# Reading a minibinder's interface with a GNAT acetyltransferase

The target was a GNAT family acetyltransferase from Actinomycetes, or possibly one domain of it. The site was largely helical, with nonpolar side chains bordered by charged ones. All structures and binding outcomes here came from computational prediction, not from measurement.

Target sequence: MTPTIRTERLLLEPYDHGDEETFVVLVGDEAVNRYVGDGALSEQDARALFLRVFPVYEENRFDVWAVREDGRHIGHAEIKPSKTIEGHELVYVLAEPAWGRGLGTELATAIVAYGFDTLGLDRVYATVHEDNAASLHTLGKIGFVHDRDMSNEDGHVTRVLVAHRDRAGEGTLPPRDRHHG

Starting binder, 69 residues: MRRRAYLDEEELEEVVEELIREYGRRYERLIRRAAEDMVRFRKYFGSKSPEEDARMLKLWVREFIRRVQ

In silico complex, binder last:
Amino acid sequence: MTPTIRTERLLLEPYDHGDEETFVVLVGDEAVNRYVGDGALSEQDARALFLRVFPVYEENRFDVWAVREDGRHIGHAEIKPSKTIEGHELVYVLAEPAWGRGLGTELATAIVAYGFDTLGLDRVYATVHEDNAASLHTLGKIGFVHDRDMSNEDGHVTRVLVAHRDRAGEGTLPPRDRHHG
Amino acid sequence: MRRRAYLDEEELEEVVEELIREYGRRYERLIRRAAEDMVRFRKYFGSKSPEEDARMLKLWVREFIRRVQ
Repeated sequence: MTPTIRTERLLLEPYDHGDEETFVVLVGDEAVNRYVGDGALSEQDARALFLRVFPVYEENRFDVWAVREDGRHIGHAEIKPSKTIEGHELVYVLAEPAWGRGLGTELATAIVAYGFDTLGLDRVYATVHEDNAASLHTLGKIGFVHDRDMSNEDGHVTRVLVAHRDRAGEGTLPPRDRHHG
Repeated sequence: MRRRAYLDEEELEEVVEELIREYGRRYERLIRRAAEDMVRFRKYFGSKSPEEDARMLKLWVREFIRRVQ
């Protein structure tokens, strides 16, 4: 069962049915989803996708969170197995009002720690569109390094990044301690 | 050795027909839409095998049916 995670400013908790309307807004936002999946979803597709979350919890397939700040639903996060990557992949999005406040760093750090400490993973991956400079920067700050590239159907490149449990951070930020959560 | 992650088209149709028999023809359109959505959404959700893919479709159809009355 997907657990609740608390950070300094965020509460990550499993979705409930009351989150449907704010989920639809989040996944339908053009700016938020510019580099995610196939982009913003129609209302119809967003509602269908929302309903799929509950079987994921029931089957304990992987973890999916509503991300909240001060009780507001401001984002979405997952850590899930991927056969294409051959490993566990972090996915996150934040609503536009949450950008530029270090919340992406805070969120990604918490999910990576969960992957290492609770799931027992040796590494966590992320896939990032080559033009998504904000995500590349955020993930680089918390210790993700380039693993390989994948070609997209539209000719763009997806960067596959990886964070290793036993490695210190490589950016200008202090190394993170990976043995507490 | 690589195991297939997803139902192929023929296998998917068999699961759809099973679900139609279970829930009744009044839900055929809904069940087929759920299957189409599952295929479109595979990039968002992984599967370890065709068996898991089938089980997830059945659970997802249950959620769709609960939504409508």

The starting binder laid its second and third helices, and the loop between them, against target A48, L49, L51, P55 and V56, with salt bridges around the edges. Every substitution below was made in the binder, and each design was built from and compared with the running best, initially this starting sequence.

## R2Q, K43Y and R67K

This design came out behind in the prediction, and the model could not place it reliably. Binder K43 had formed a salt bridge with target D38, and binder R67 with target E20. Tyrosine removes the first charge and lysine shortens the second's reach, but neither effect was isolated.

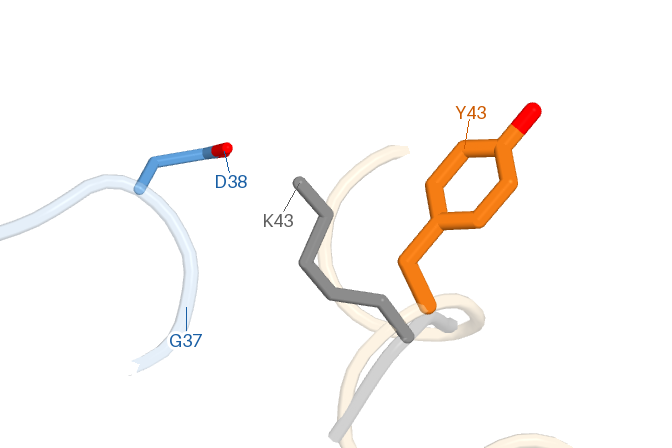
K43Y near target G37 and D38, overlaid on the earlier pose, with the old side chain gray, the new one orange and target residues blue. Here and below, any dashes link polar atoms that lie close in one sampled model; only those that persist from model to model count as bonds in the text.

## R33Y, K43R, Y44L and F64M

Predicted binding was weaker, with no trustworthy pose. Binder Y44 had packed on target L49 and hydrogen-bonded to the backbone of target D38, while binder F64 lay against target A48 and L51. Giving up both rings may have loosened the fit, although the other substitutions could have contributed.

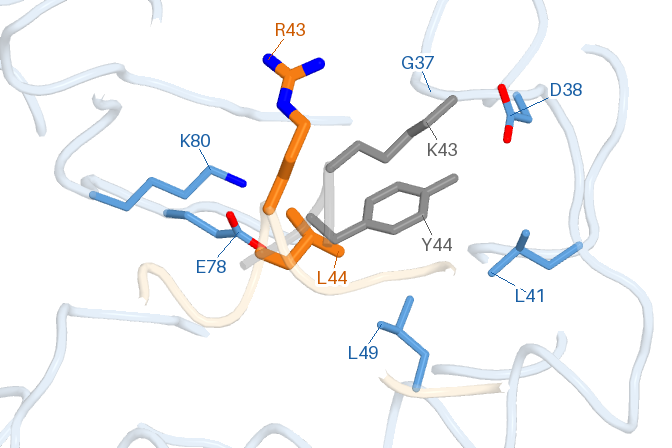
Y44L and K43R near target D38, L49 and K80, overlaid on the earlier pose.

## A5Q, M38A, F41Y and K48P

These substitutions were expected to hurt, and left the binder's position uncertain. Binder F41 had rested on target D45, A48 and L49, where tyrosine would need to accommodate an added hydroxyl. The other positions made little contact, though proline could have reshaped the loop.

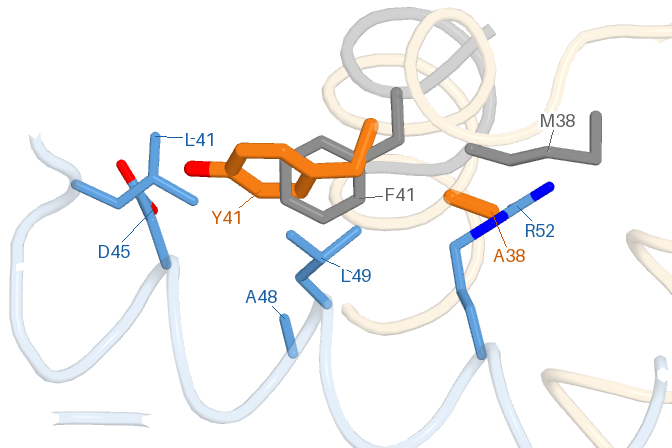
F41Y and M38A beside target D45, A48, L49 and R52.

## M38F

M38F was predicted to strengthen binding greatly and became the running best. The methionine in the second helix had only grazed target R52, and phenylalanine made no lasting target contact, so the contacts did not explain the gain. The ring might have steadied the binder's own fold.

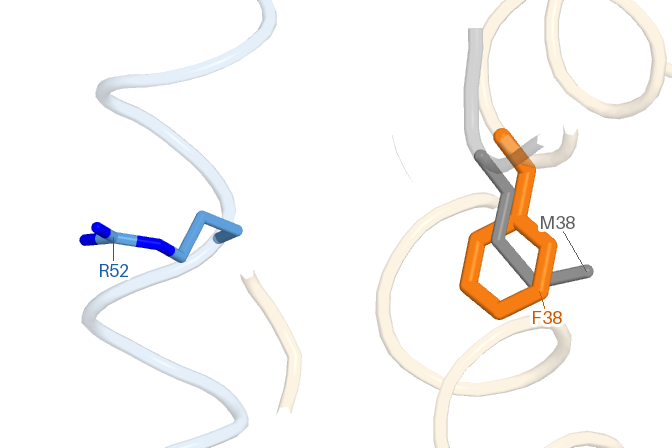
M38F near target R52.

## R40K, E52D, R55I and L59H

This design was expected to be a much weaker binder. Binder K40 and D52 preserved the salt bridges to target D45 and R61, but binder I55 could only pack against target E59, losing the charge pairing. Binder H59 added hydrogen bonds to target E58 and E59. Such exposed bonds compete with water and may have offered little compensation.

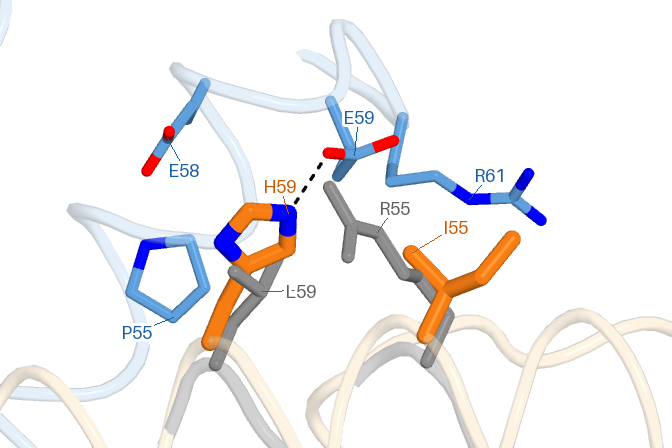
L59H and R55I beside target P55, E58, E59 and R61.

## R33N

Predicted binding was far weaker, and no dependable pose emerged. Binder R33 had only brushed target Q44, too little to explain the drop. Asparagine is poorly suited to helices and may have unsettled the second one.

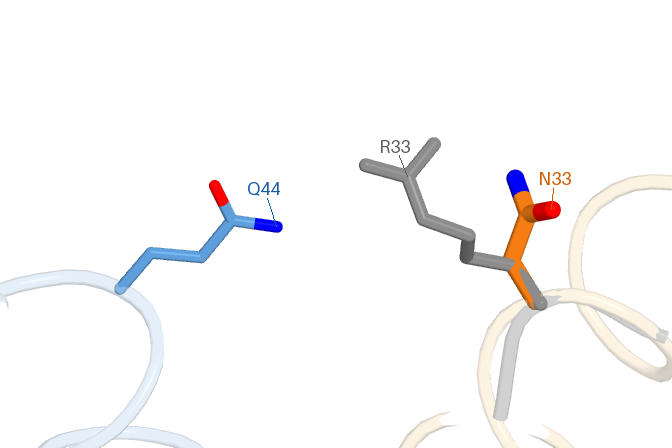
R33N near target Q44, overlaid on the earlier pose.

## E52Y, M56D, W60M and E63F

The prediction put this design far behind, without settling on a placement. Binder M56 had packed on target P55 and V56, and binder W60 on target A48, L51 and R52. Aspartate would bring charge onto nonpolar surface near target E59, a plausible penalty alongside the loss of tryptophan's ring and of the salt bridge to target R61.

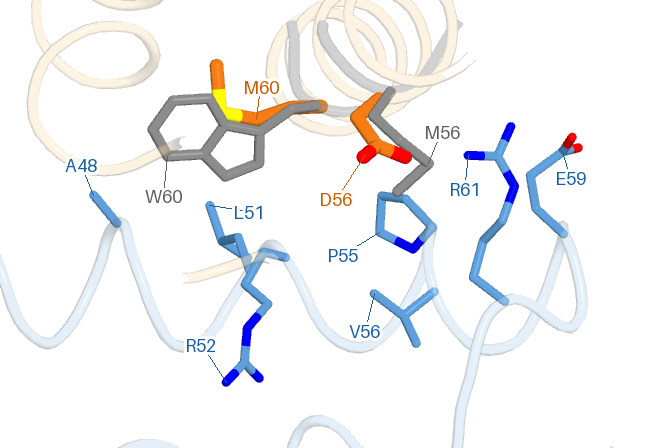
M56D and W60M near target A48, L51, P55 and V56, overlaid on the earlier pose.

## F45D, L59V, W60H and R67N

Together these were expected to hurt badly, and the modelled complex was unreliable. Binder F45, L59 and W60 had covered target R52, P55 and L51, respectively. Smaller or more polar replacements probably covered that surface poorly, and asparagine could not keep the salt bridge to target E20.

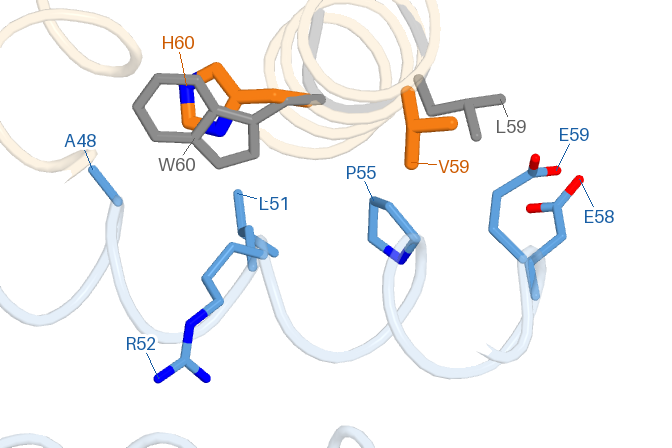
W60H and L59V near target L51, R52 and P55, overlaid on the earlier pose.

## R33Q, F41L and Y44W

This design came out ahead in the prediction and became the running best. Binder L41 reached target L49 as well as D45. Binder W44 gave up tyrosine's contacts with target D38 but packed on target L49, R52 and E78. Better packing may have helped, though no substitution was tested alone. Glutamine, friendlier to helices than asparagine, still just grazed target Q44.

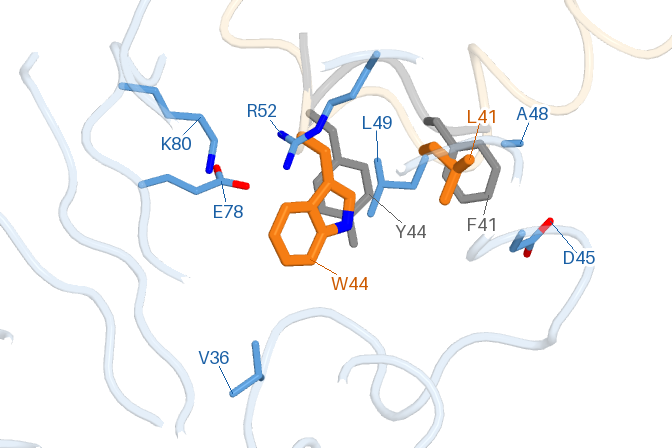
Y44W and F41L beside target D45, L49, R52 and E78.

## E52D, M56I, E63M and R67D

These were predicted to weaken binding sharply, leaving no credible pose. Binder R67 had paired with target E20, so aspartate would turn attraction into repulsion. Branched isoleucine might also have fitted target P55 and R61 less well than the binder's flexible M56.

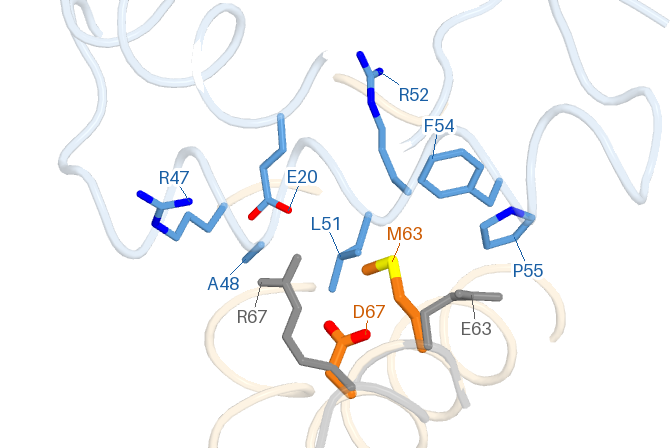
E63M and R67D near target E20, L51 and P55, overlaid on the earlier pose.

## E63I

Predicted binding fell steeply. Isoleucine still packed on target L51 and P55 and removed a like charge near target E58, which looked favorable. However, binder W60 lost its hydrogen bond to the backbone of target A48, and binder F64 lost contact with that alanine. The branched side chain may have shifted the third helix.

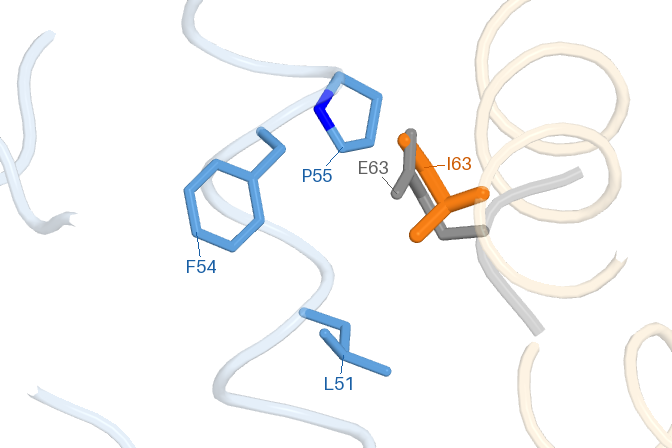
E63I beside target L51, F54 and P55.

## L41T, K43N and R62F

A much weaker binder was expected, and its placement was doubtful. Threonine offered less nonpolar surface to target L49, while the other substitutions removed the charges paired with target D38 and E58. Their separate costs could not be determined.

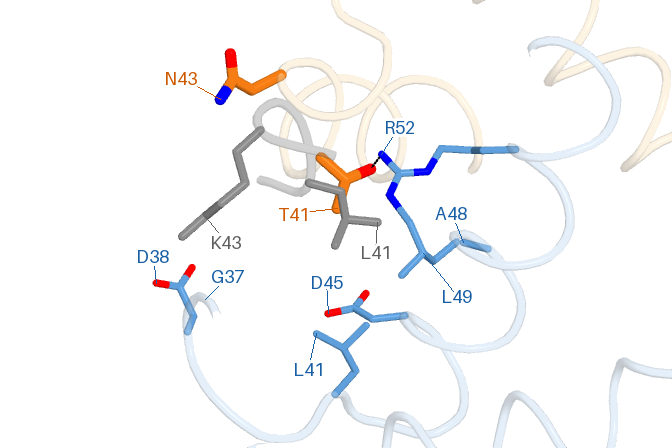
L41T and K43N near target D38, D45 and L49.

## R40A, L41R, E52M and E63N

This combination finished far behind in the prediction, with no convincing pose. Alanine could not keep binder R40's salt bridge to target D45. Arginine might have replaced it from the next position, but would also have put charge where leucine had packed on target L49.

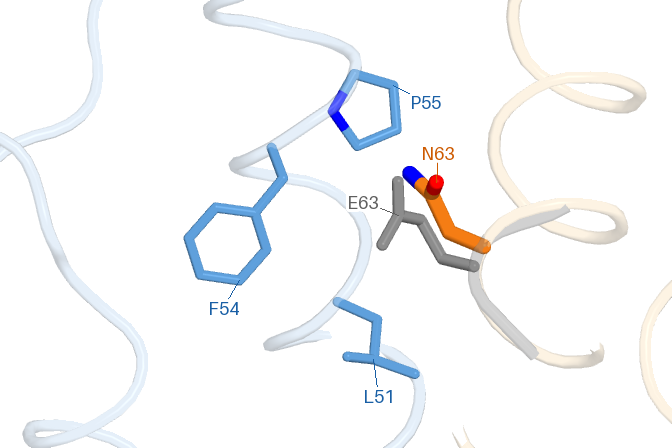
E63N near target L51, F54 and P55, overlaid on the earlier pose.

## S47T

S47T was expected to hurt. The loop serine had no persistent target contact, whereas threonine hydrogen-bonded to target K83 through both backbone and side chain. The new bonds did not account for the decline, a reminder that extra contacts need not improve a design.

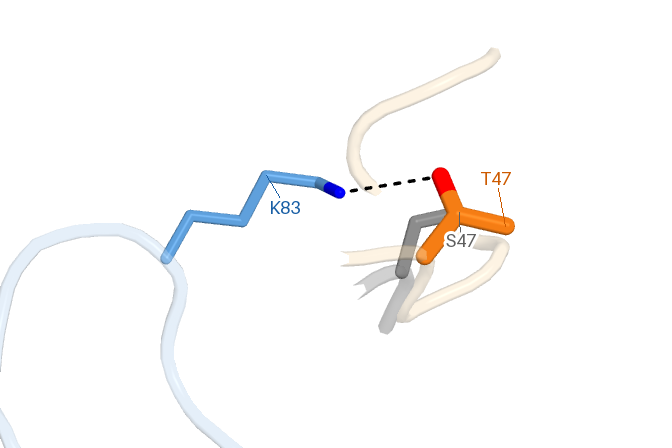
S47T beside target K83.

## R62T

Predicted binding was weaker. The third helix lost its salt bridge to target E58, and binder R55 came close to the like-charged target R61. That repulsion, or threonine's poor fit in helices, might have mattered more than the missing bridge.

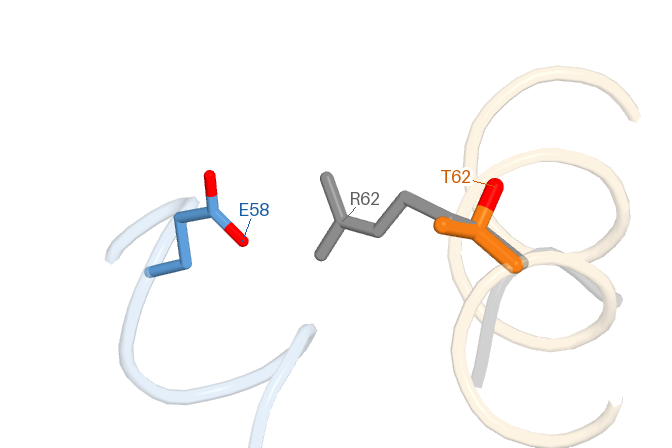
R62T near target E58.

## R26E, W44Y, W60F and F64V

This design was expected to be a stronger binder and became the running best. The restored binder Y44 packed on target L41 and L49. Binder F60 kept tryptophan's packing on target A48, L51 and R52 without its hydrogen bond, binder V64 only skimmed target L51, and binder E26 made no steady target contact.

Meanwhile, binder D37 gained contacts with target Q44 and A48, and binder F38 with target R52. The smaller side chains may have let the second helix settle closer, but the credit belonged to the group.

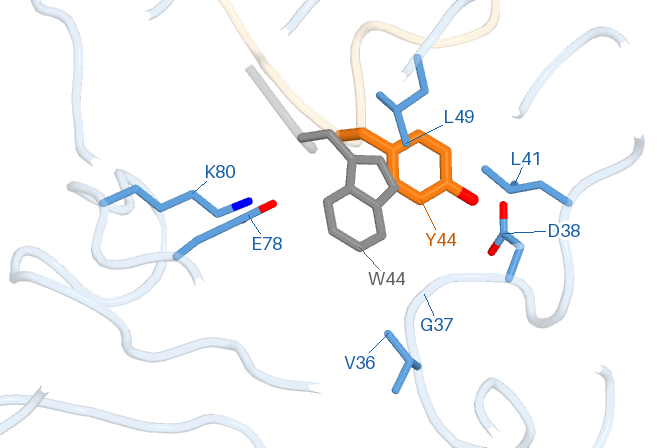
W44Y beside target D38, L41, L49 and K80.

## L41F, M56L and R67A

These substitutions came out behind in the prediction. Binder F41 no longer reached target L49, binder L56 lost target V56, and binder A67 gave up the salt bridge to target E20. Any of these losses could have contributed.

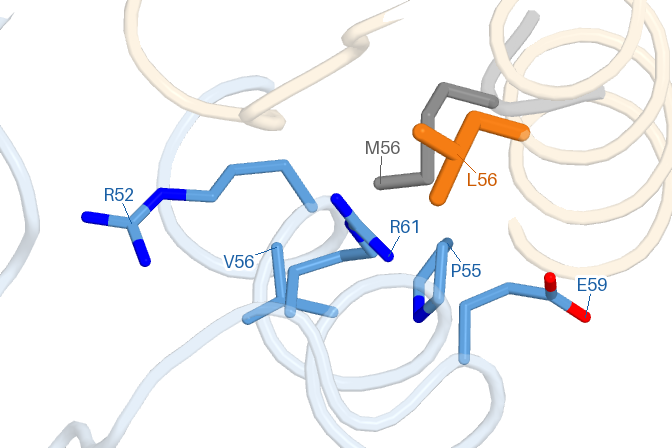
M56L beside target P55, V56, E59 and R61.

## R62N

Predicted binding was essentially unchanged, and the running best stayed. Asparagine, like threonine earlier, lost the salt bridge to target E58. That bridge therefore seemed dispensable, at least in this background.

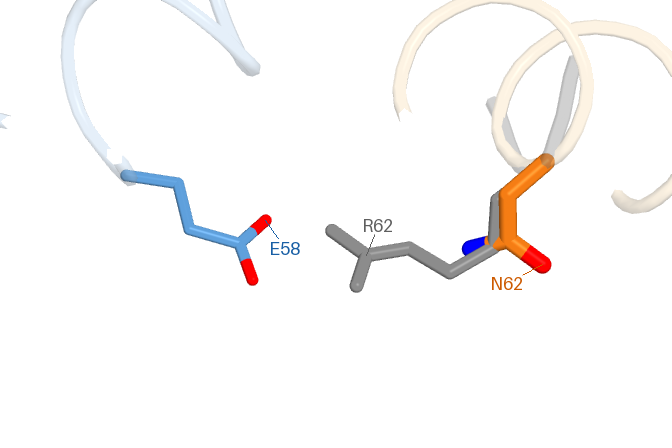
R62N near target E58.

## The overall best design

The best design carried R26E, R33Q, M38F, F41L, W60F and F64V, with position 44 back at tyrosine. It was predicted to bind far more strongly than the start, with a confidently modelled interface.

Final sequence: MRRRAYLDEEELEEVVEELIREYGREYERLIRQAAEDFVRLRKYFGSKSPEEDARMLKLFVREVIRRVQ

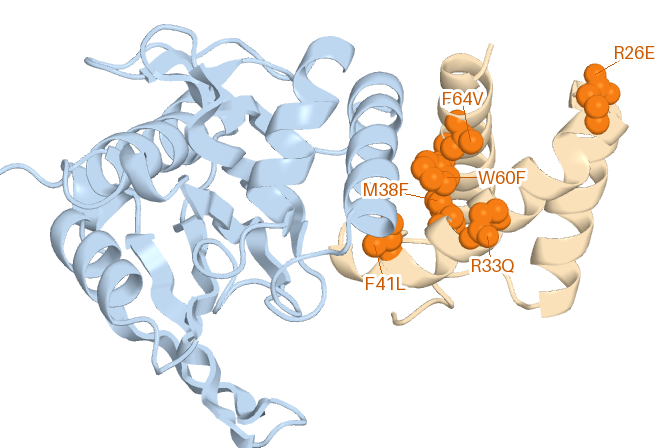
The whole final complex, with the target pale blue, the binder pale orange and side chains that differ from the start as orange spheres.

## What this target wants from a binder

The predictions favored nonpolar packing along the target's central helical surface. Binder L41 and Y44 covered target L49, binder F45 and F60 flanked target R52, and binder M56 and L59 covered target P55. Leucine appeared in the best designs at 41, and aromatic rings at 44 and 60. Phenylalanine at binder position 38 gave the clearest isolated gain, possibly indirectly.

At the rim, the predictions favored keeping complementary charges: binder R40, K43, R55 and R67 opposite target D45, D38, E59 and E20, and binder E52 opposite target R61. These were changed only in combinations, so their individual worth remained uncertain, while the salt bridge from binder R62 appeared optional. Binder E63, which finally hydrogen-bonded to target H17, was best retained.

The predictions argued against asparagine at binder position 33, isoleucine at 63 and threonine at 47 or 62. More tentatively, they disfavored charged or small polar side chains in the nonpolar center of the interface.